The surface this binder covers, on a MerR transcriptional regulator from Nocardia, runs from a patch of methionine, tyrosine and arginine, across an acidic loop, to a helix rich in glutamate and aspartate. All structures and binding effects described here are computed, not measured.

The target: MLIGEFADRSGTSARMLRYYEQQGLVRARRSANGYRVYDEGELPIVHKIRSMQELGFELDELSPFVTCMRAGNPSGDECPESMDTLRRRLTEVNDAIDELLAIRELLHRQLATAESKGYQ

The starting design, a 93-residue minibinder: GLSRLEQLELLRAEILALLSAAKERAKSRTKPEKKRAFALFRFIARQARLTARNLVYMNDEPDDEQAKLEAVMKEFFAEMDELEKEFKEVIAA

Folding the sequences together gives this model.
Amino acid sequence: MLIGEFADRSGTSARMLRYYEQQGLVRARRSANGYRVYDEGELPIVHKIRSMQELGFELDELSPFVTCMRAGNPSGDECPESMDTLRRRLTEVNDAIDELLAIRELLHRQLATAESKGYQ
Amino acid sequence: GLSRLEQLELLRAEILALLSAAKERAKSRTKPEKKRAFALFRFIARQARLTARNLVYMNDEPDDEQAKLEAVMKEFFAEMDELEKEFKEVIAA
Repeated sequence: MLIGEFADRSGTSARMLRYYEQQGLVRARRSANGYRVYDEGELPIVHKIRSMQELGFELDELSPFVTCMRAGNPSGDECPESMDTLRRRLTEVNDAIDELLAIRELLHRQLATAESKGYQ
Repeated sequence: GLSRLEQLELLRAEILALLSAAKERAKSRTKPEKKRAFALFRFIARQARLTARNLVYMNDEPDDEQAKLEAVMKEFFAEMDELEKEFKEVIAA
């Protein structure tokens, strides 16, 4: 597939695909005329990259998932390095949740104090 | 509405103000509180990078406009990286 068709089928733009290729995540070969040509087997790779970015992963964190998929694991999640990456991200997300919970508790106490004075 | 460049500059300004304020507020907190606040800081910065990348790369802009978008994104990411480094110094203090 040329880059235009591949972008349409993978749900992204030609510019984003060039960026993924520059980062070493997506593979293309060159036609005799120098155009990028993508195999259909790259479609699942791009779908995985997009889904992982939506979860907040940086592109430099995604090589374990791509490598895992290229080794024959369709989800890319089951390889040891993939699971380590998921664990680190989950820990970071849980710590961010704890900060938001602390903020919520403070607001709850401040409002409760204000309401007790307003009732009086 | 706003051009992609205007949207990117607005995102840049709002996120940098928010991250800078979070870093300043952390200076008076305990070390465990600083680390927890840093986790939220990093979460926000990651989401901002995702949004910026989409603004910059999910488009068909002419090459000269594309170059402007990429330059602003690189400046923005470098500014967030600097704030992250400063926050780490706040934690270490």

The binder's second helix makes most of the contacts. Its Arg36, Arg42 and Arg46 pair with target glutamates, while its Tyr57 lies against the target's Arg15, Met16 and Tyr19. Each variant makes replacements in the running best, initially this starting design.

With methionine in place of Ala22, isoleucine in place of Arg53 and aspartate in place of Pro62, predicted affinity increases. Position 53, on the second helix, trades a salt bridge with the target's Glu58 for packing against its Met16 and Tyr19, plausible partners for a nonpolar side chain. Met22 makes no lasting contact, Asp62 only grazes the target's Arg15, and the binder's Asn59 and Gln66 lose hydrogen bonds to that arginine. Ile53 is the likeliest contributor, though it is not tested alone. All three replacements enter the running best.

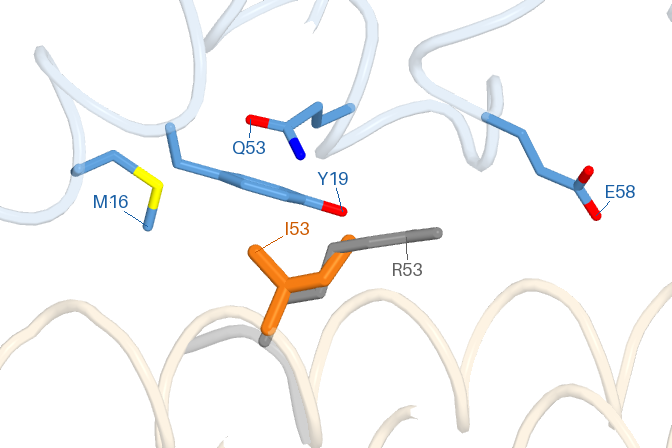
Isoleucine (orange) in place of Arg53 (gray), with target residues Met16, Tyr19, Gln53 and Glu58 in blue. These views use one predicted model apiece and draw its polar contacts as dashes; only those that persist from model to model count as bonds in the text.

With lysine in place of Ala37, the binder is predicted to grip the target about the same. The lysine reaches from the second helix to form a salt bridge with the target's Glu99, but the binder's Arg29 loses its own. One ion pair seems merely to displace another, and Ala37 stays.

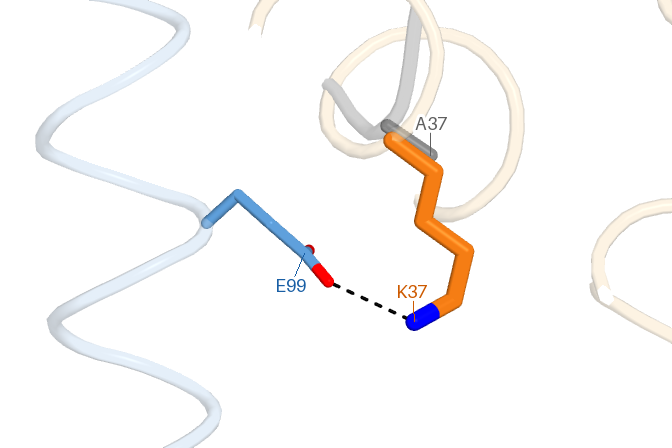
Lysine in place of Ala37, with the target's Glu99.

For serine in place of Ala37, tyrosine in place of Leu50 and glutamine in place of Asn54, the computed effect is inconsequential. Tyr50 extends the leucine's packing on the target's Gln53 to Glu54, while positions 37 and 54 remain marginal contacts. The wider coverage brings no evident gain, and none is kept.

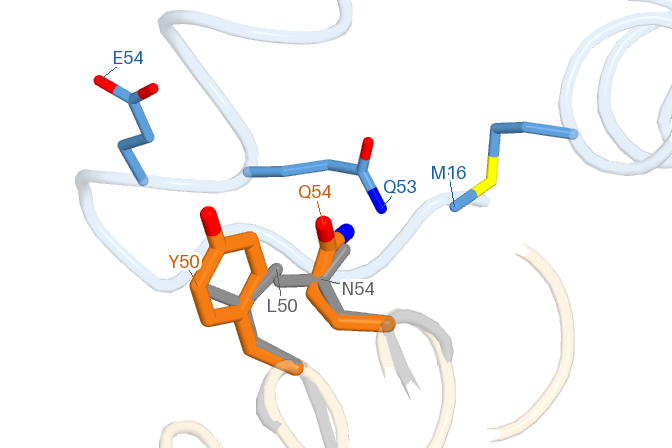
Tyrosine in place of Leu50 and glutamine in place of Asn54, with the target's Met16, Gln53 and Glu54.

With tyrosine in place of both Ala37 and Ile53, and histidine in place of Met58, modelled binding comes out weaker than for the running best. Tyr53 leaves the target's Met16 to lie against Tyr19 and Leu59. His58, in the loop after the second helix, hydrogen-bonds to the target's Thr12 but gives up packing on Thr12 and Ser13. Tyr37 rests on the target's Glu99, and hydrogen bonds to its Arg15 return. These gains may not repay the disturbed nonpolar fit.

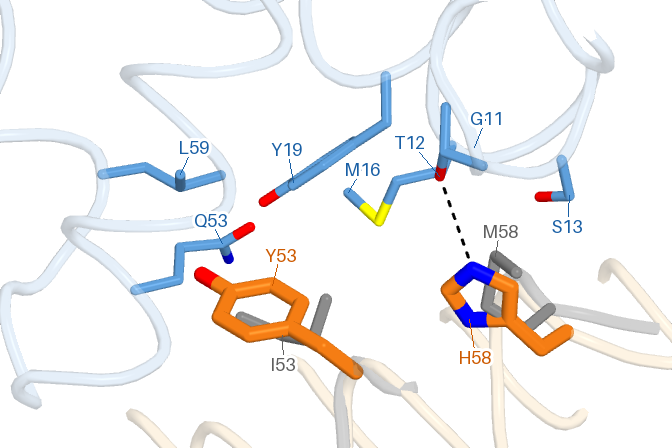
Histidine in place of Met58 and tyrosine in place of Ile53, with target residues including Thr12, Met16, Tyr19 and Leu59.

Following replacement with glutamate in place of Arg42, tryptophan in place of Arg49 and lysine in place of Leu50, the binder is expected to bind less tightly. Salt bridges to the target's Glu92 and Glu58 disappear, although Trp49 still leans on Glu58 and Lys50 pairs with the target's Glu54. Making the second helix less positive probably suits this acidic surface poorly.

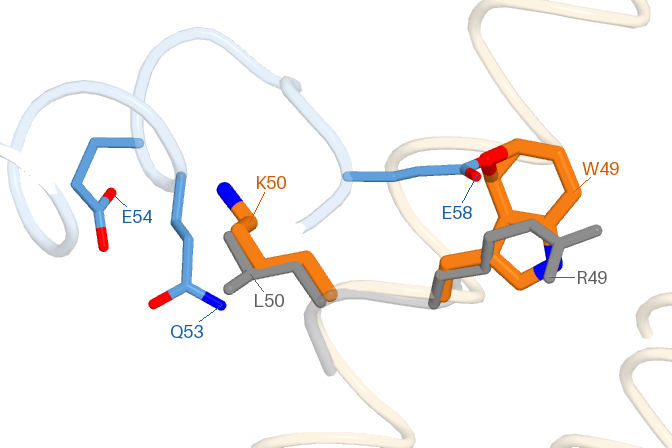
Tryptophan in place of Arg49 and lysine in place of Leu50, with the target's Gln53, Glu54 and Glu58.

With threonine in place of Ala37, phenylalanine in place of Arg49 and methionine in place of Leu50, predicted affinity decreases. Thr37 gains a hydrogen bond to the target's Glu99, but Met50 only brushes its Gln53 and Glu54. Phe49 touches the target's Glu58 without offering it a counter-charge, again suggesting that a ring cannot stand in for this arginine.

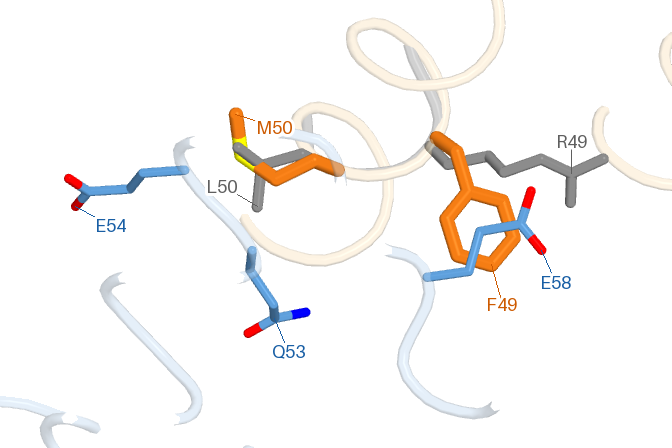
Methionine in place of Leu50 and phenylalanine in place of Arg49, with the target's Gln53, Glu54 and Glu58.

With glutamine in place of Tyr57, glutamate in place of Asp62 and tryptophan in place of Met73, the modelled grip is worse. Gln57 keeps the backbone hydrogen bond to the target's Ser13 and the same packing partners. Glu62 stays peripheral, and Trp73, on the third helix, reaches the target's Tyr19. Neighbouring contacts shift both ways and do not clearly explain the loss, though glutamine may cover this patch less well than a ring.

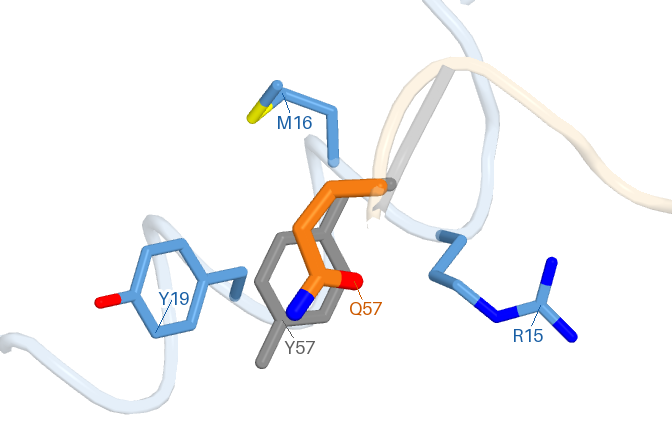
Glutamine in place of Tyr57, with the target's Arg15, Met16 and Tyr19.

For lysine in place of Ala39, isoleucine in place of Arg46 and glutamate in place of Asn59, the computed verdict is strongly detrimental. The binder cannot be placed reliably, so the new contacts are unknown. Arg46 normally bridges the target's Glu61 and Glu92 and hydrogen-bonds to its Gly56 backbone, none of which an isoleucine side chain can do. Lysine may also crowd the space Ala39 occupies against the target's Asp95 and Ala96.

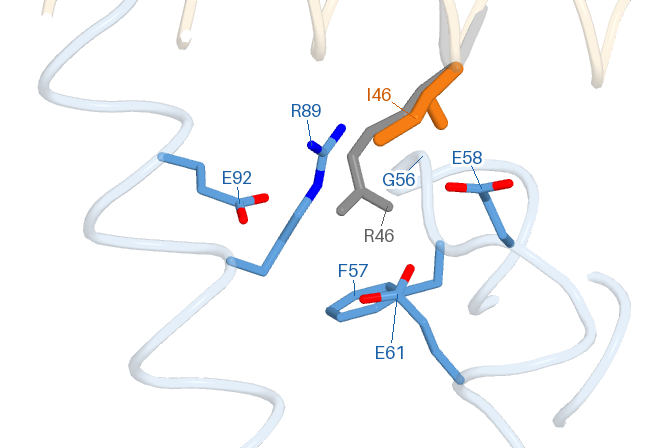
Isoleucine in place of Arg46, with target residues including Gly56, Glu61, Arg89 and Glu92.

With histidine in place of Arg25, tryptophan in place of Arg36 and asparagine in place of Asp62, predicted binding comes out weaker. Trp36 packs on the target's Leu100 and Ile103 instead of Asp98 and Glu99, while His25 and Asn62 make no stable contact. The target's Glu99 loses its salt bridges to both Arg36 and Arg29 of the binder, and the new nonpolar contact apparently fails to compensate.

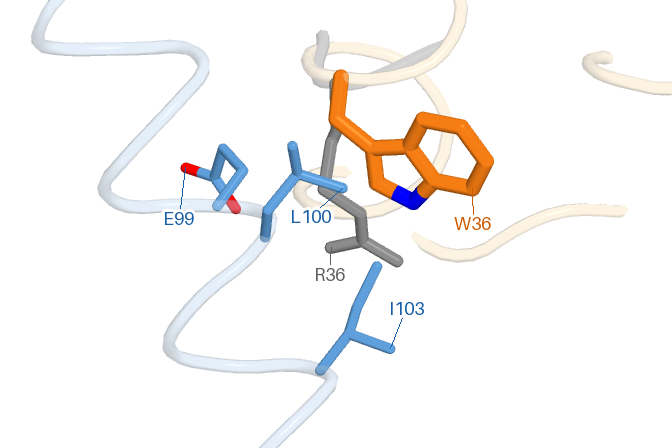
Tryptophan in place of Arg36, with the old binder laid onto the new pose and the target's Glu99, Leu100 and Ile103.

Given lysine in place of Arg29, threonine in place of Ala39 and glutamine in place of Leu40, the binder is expected to bind far less tightly. Lys29, in the loop before the second helix, drops the salt bridge to the target's Glu99. Both Thr39 and Gln40 lose packing on the target's Ala96, and Gln40 also leaves Leu100. Losing this nonpolar patch is a plausible cause, though the replacements cannot be separated.

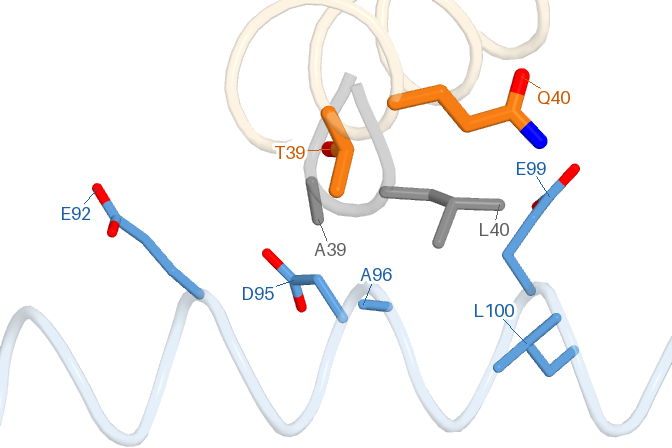
Threonine in place of Ala39 and glutamine in place of Leu40, with target residues including Asp95, Ala96, Glu99 and Leu100.

With serine alone in place of Ala37, predicted affinity is maintained. Either small side chain just skims the target's Glu99, so the hydroxyl seems to add little. Alanine stays.

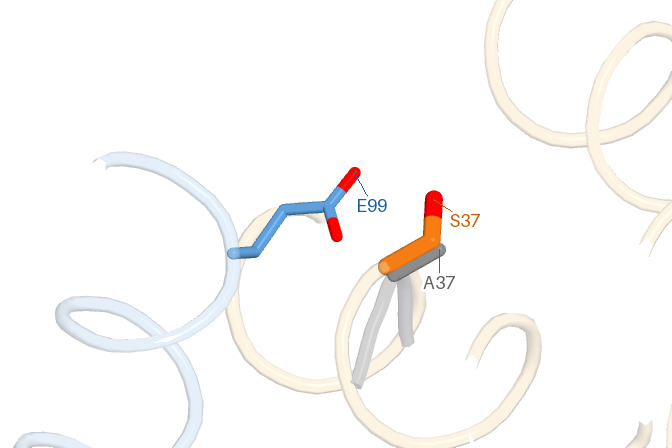
Serine in place of Ala37, with the target's Glu99.

With glutamine in place of Met73, the modelled grip is about the same. A faint contact with the target's Tyr19 vanishes, as does the packing of binder Arg46 on target Gly56. Neither appears to matter much, and methionine is retained.

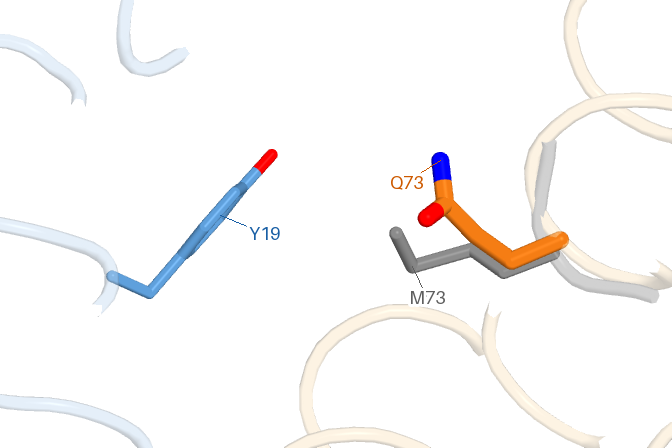
Glutamine in place of Met73, with the target's Tyr19.

For glycine in place of Arg36, aspartate in place of Phe43 and threonine in place of Met58, the computed effect is highly detrimental. Asp43 gains a salt bridge with the target's Arg89, and Thr58 a backbone hydrogen bond to its Arg15. However, the salt bridge from position 36 to the target's Glu99 goes, along with the methionine's packing on its Thr12, Ser13 and Met16. Both ends of the interface thus lose support, and glycine may also loosen the helix.

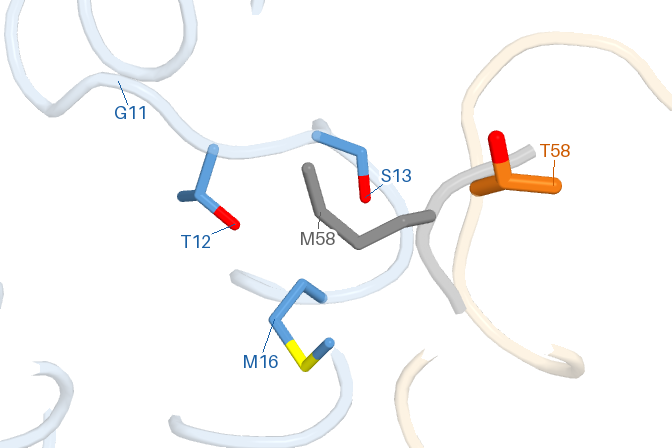
Threonine in place of Met58, with the target's Gly11, Thr12, Ser13 and Met16.

With valine in place of Phe43, predicted binding comes out stronger than for the running best. Both side chains make only glancing contact near the target's Arg89 and Ala96, but the binder's Ala39 now also packs on the target's Glu92. The smaller residue may let the second helix settle closer. Val43 joins the running best.

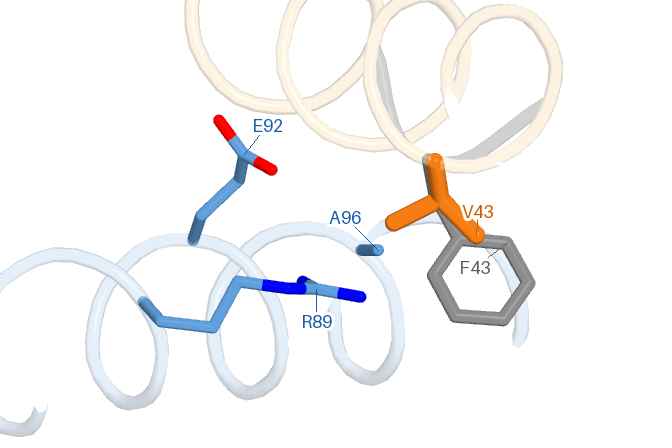
Valine in place of Phe43, with the target's Arg89, Glu92 and Ala96.

Given glutamate in place of Arg36, the binder is expected to bind less tightly. The side chain still lies against the target's Asp98 and Glu99, but like charges now meet where there was a salt bridge. This single replacement points to charge as the issue, consistent with the earlier tryptophan and glycine variants.

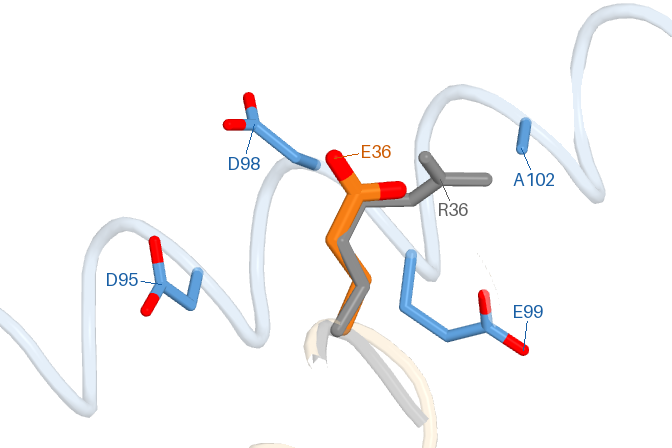
Glutamate in place of Arg36, with the target's Asp95, Asp98, Glu99 and Ala102.

With serine in place of Ala39, predicted affinity is maintained. Packing on the target's Glu92, Asp95 and Ala96 is preserved, so a small hydroxyl seems tolerable here. The running best keeps alanine.

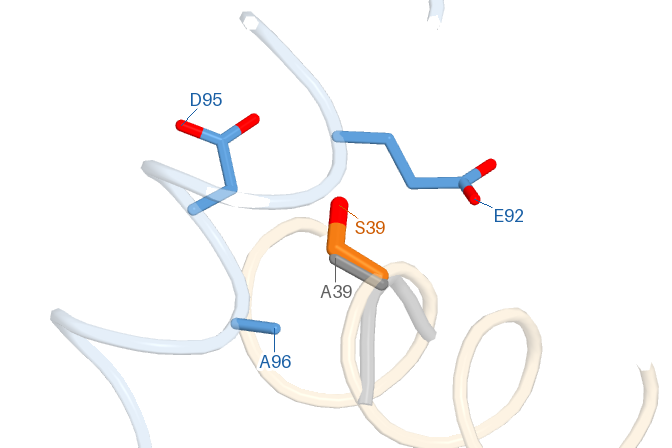
Serine in place of Ala39, with the target's Glu92, Asp95 and Ala96.

With lysine in place of Ala71, the binder is predicted to grip about the same. Neither residue engages the target from this spot on the third helix, and the lost packing of binder Leu40 on target Leu100 has no evident cost. The replacement is not kept.

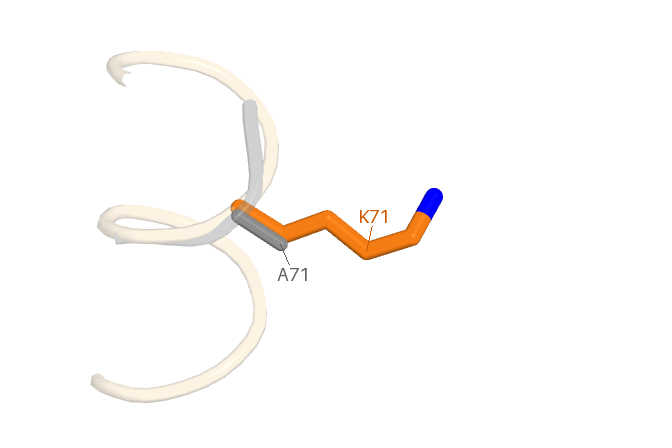
Lysine in place of Ala71, with no target residue close enough to draw.

The best design overall carries Met22, Val43, Ile53 and Asp62. It has a confidently modelled interface and is predicted to bind far better than the starting design.

Its sequence: GLSRLEQLELLRAEILALLSAMKERAKSRTKPEKKRAFALFRVIARQARLTAINLVYMNDEDDDEQAKLEAVMKEFFAEMDELEKEFKEVIAA

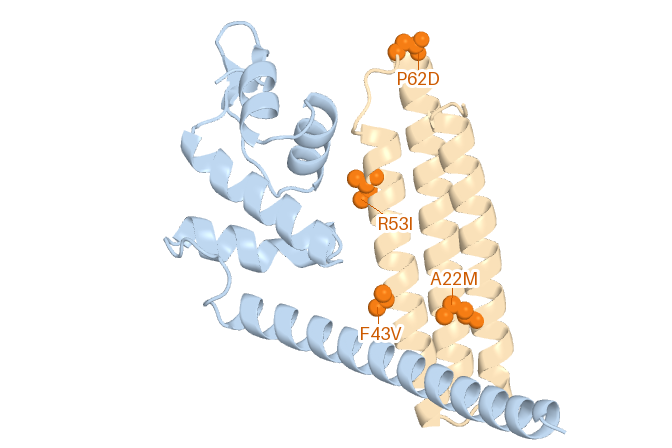
The final complex, with the target pale blue, the binder pale orange and the side chains that differ from the start as orange spheres.

Against this target, the predictions favor positive charge along the acidic stretch: binder Arg29 and Arg36 at the target's Glu99, and binder Arg42, Arg46 and Arg49 among its Glu58, Glu61 and Glu92. They favor a small residue at binder position 39, valine over phenylalanine at 43, and nonpolar Leu40 against the target's Ala96. At the other end, they favor the binder's Ile53, Tyr57 and Met58 around the target's Met16. Only the preferences at positions 36, 39 and 43 have support from single replacements; the rest are inferred from combined ones.

The predictions argue against facing the target's acidic helix with more negative charge, exchanging the bridging arginines for aromatic rings, or giving up nonpolar packing for scattered polar contacts. They show no gain from a salt bridge that merely displaces another, or from the replacements tried alone at peripheral binder positions 37, 71 and 73.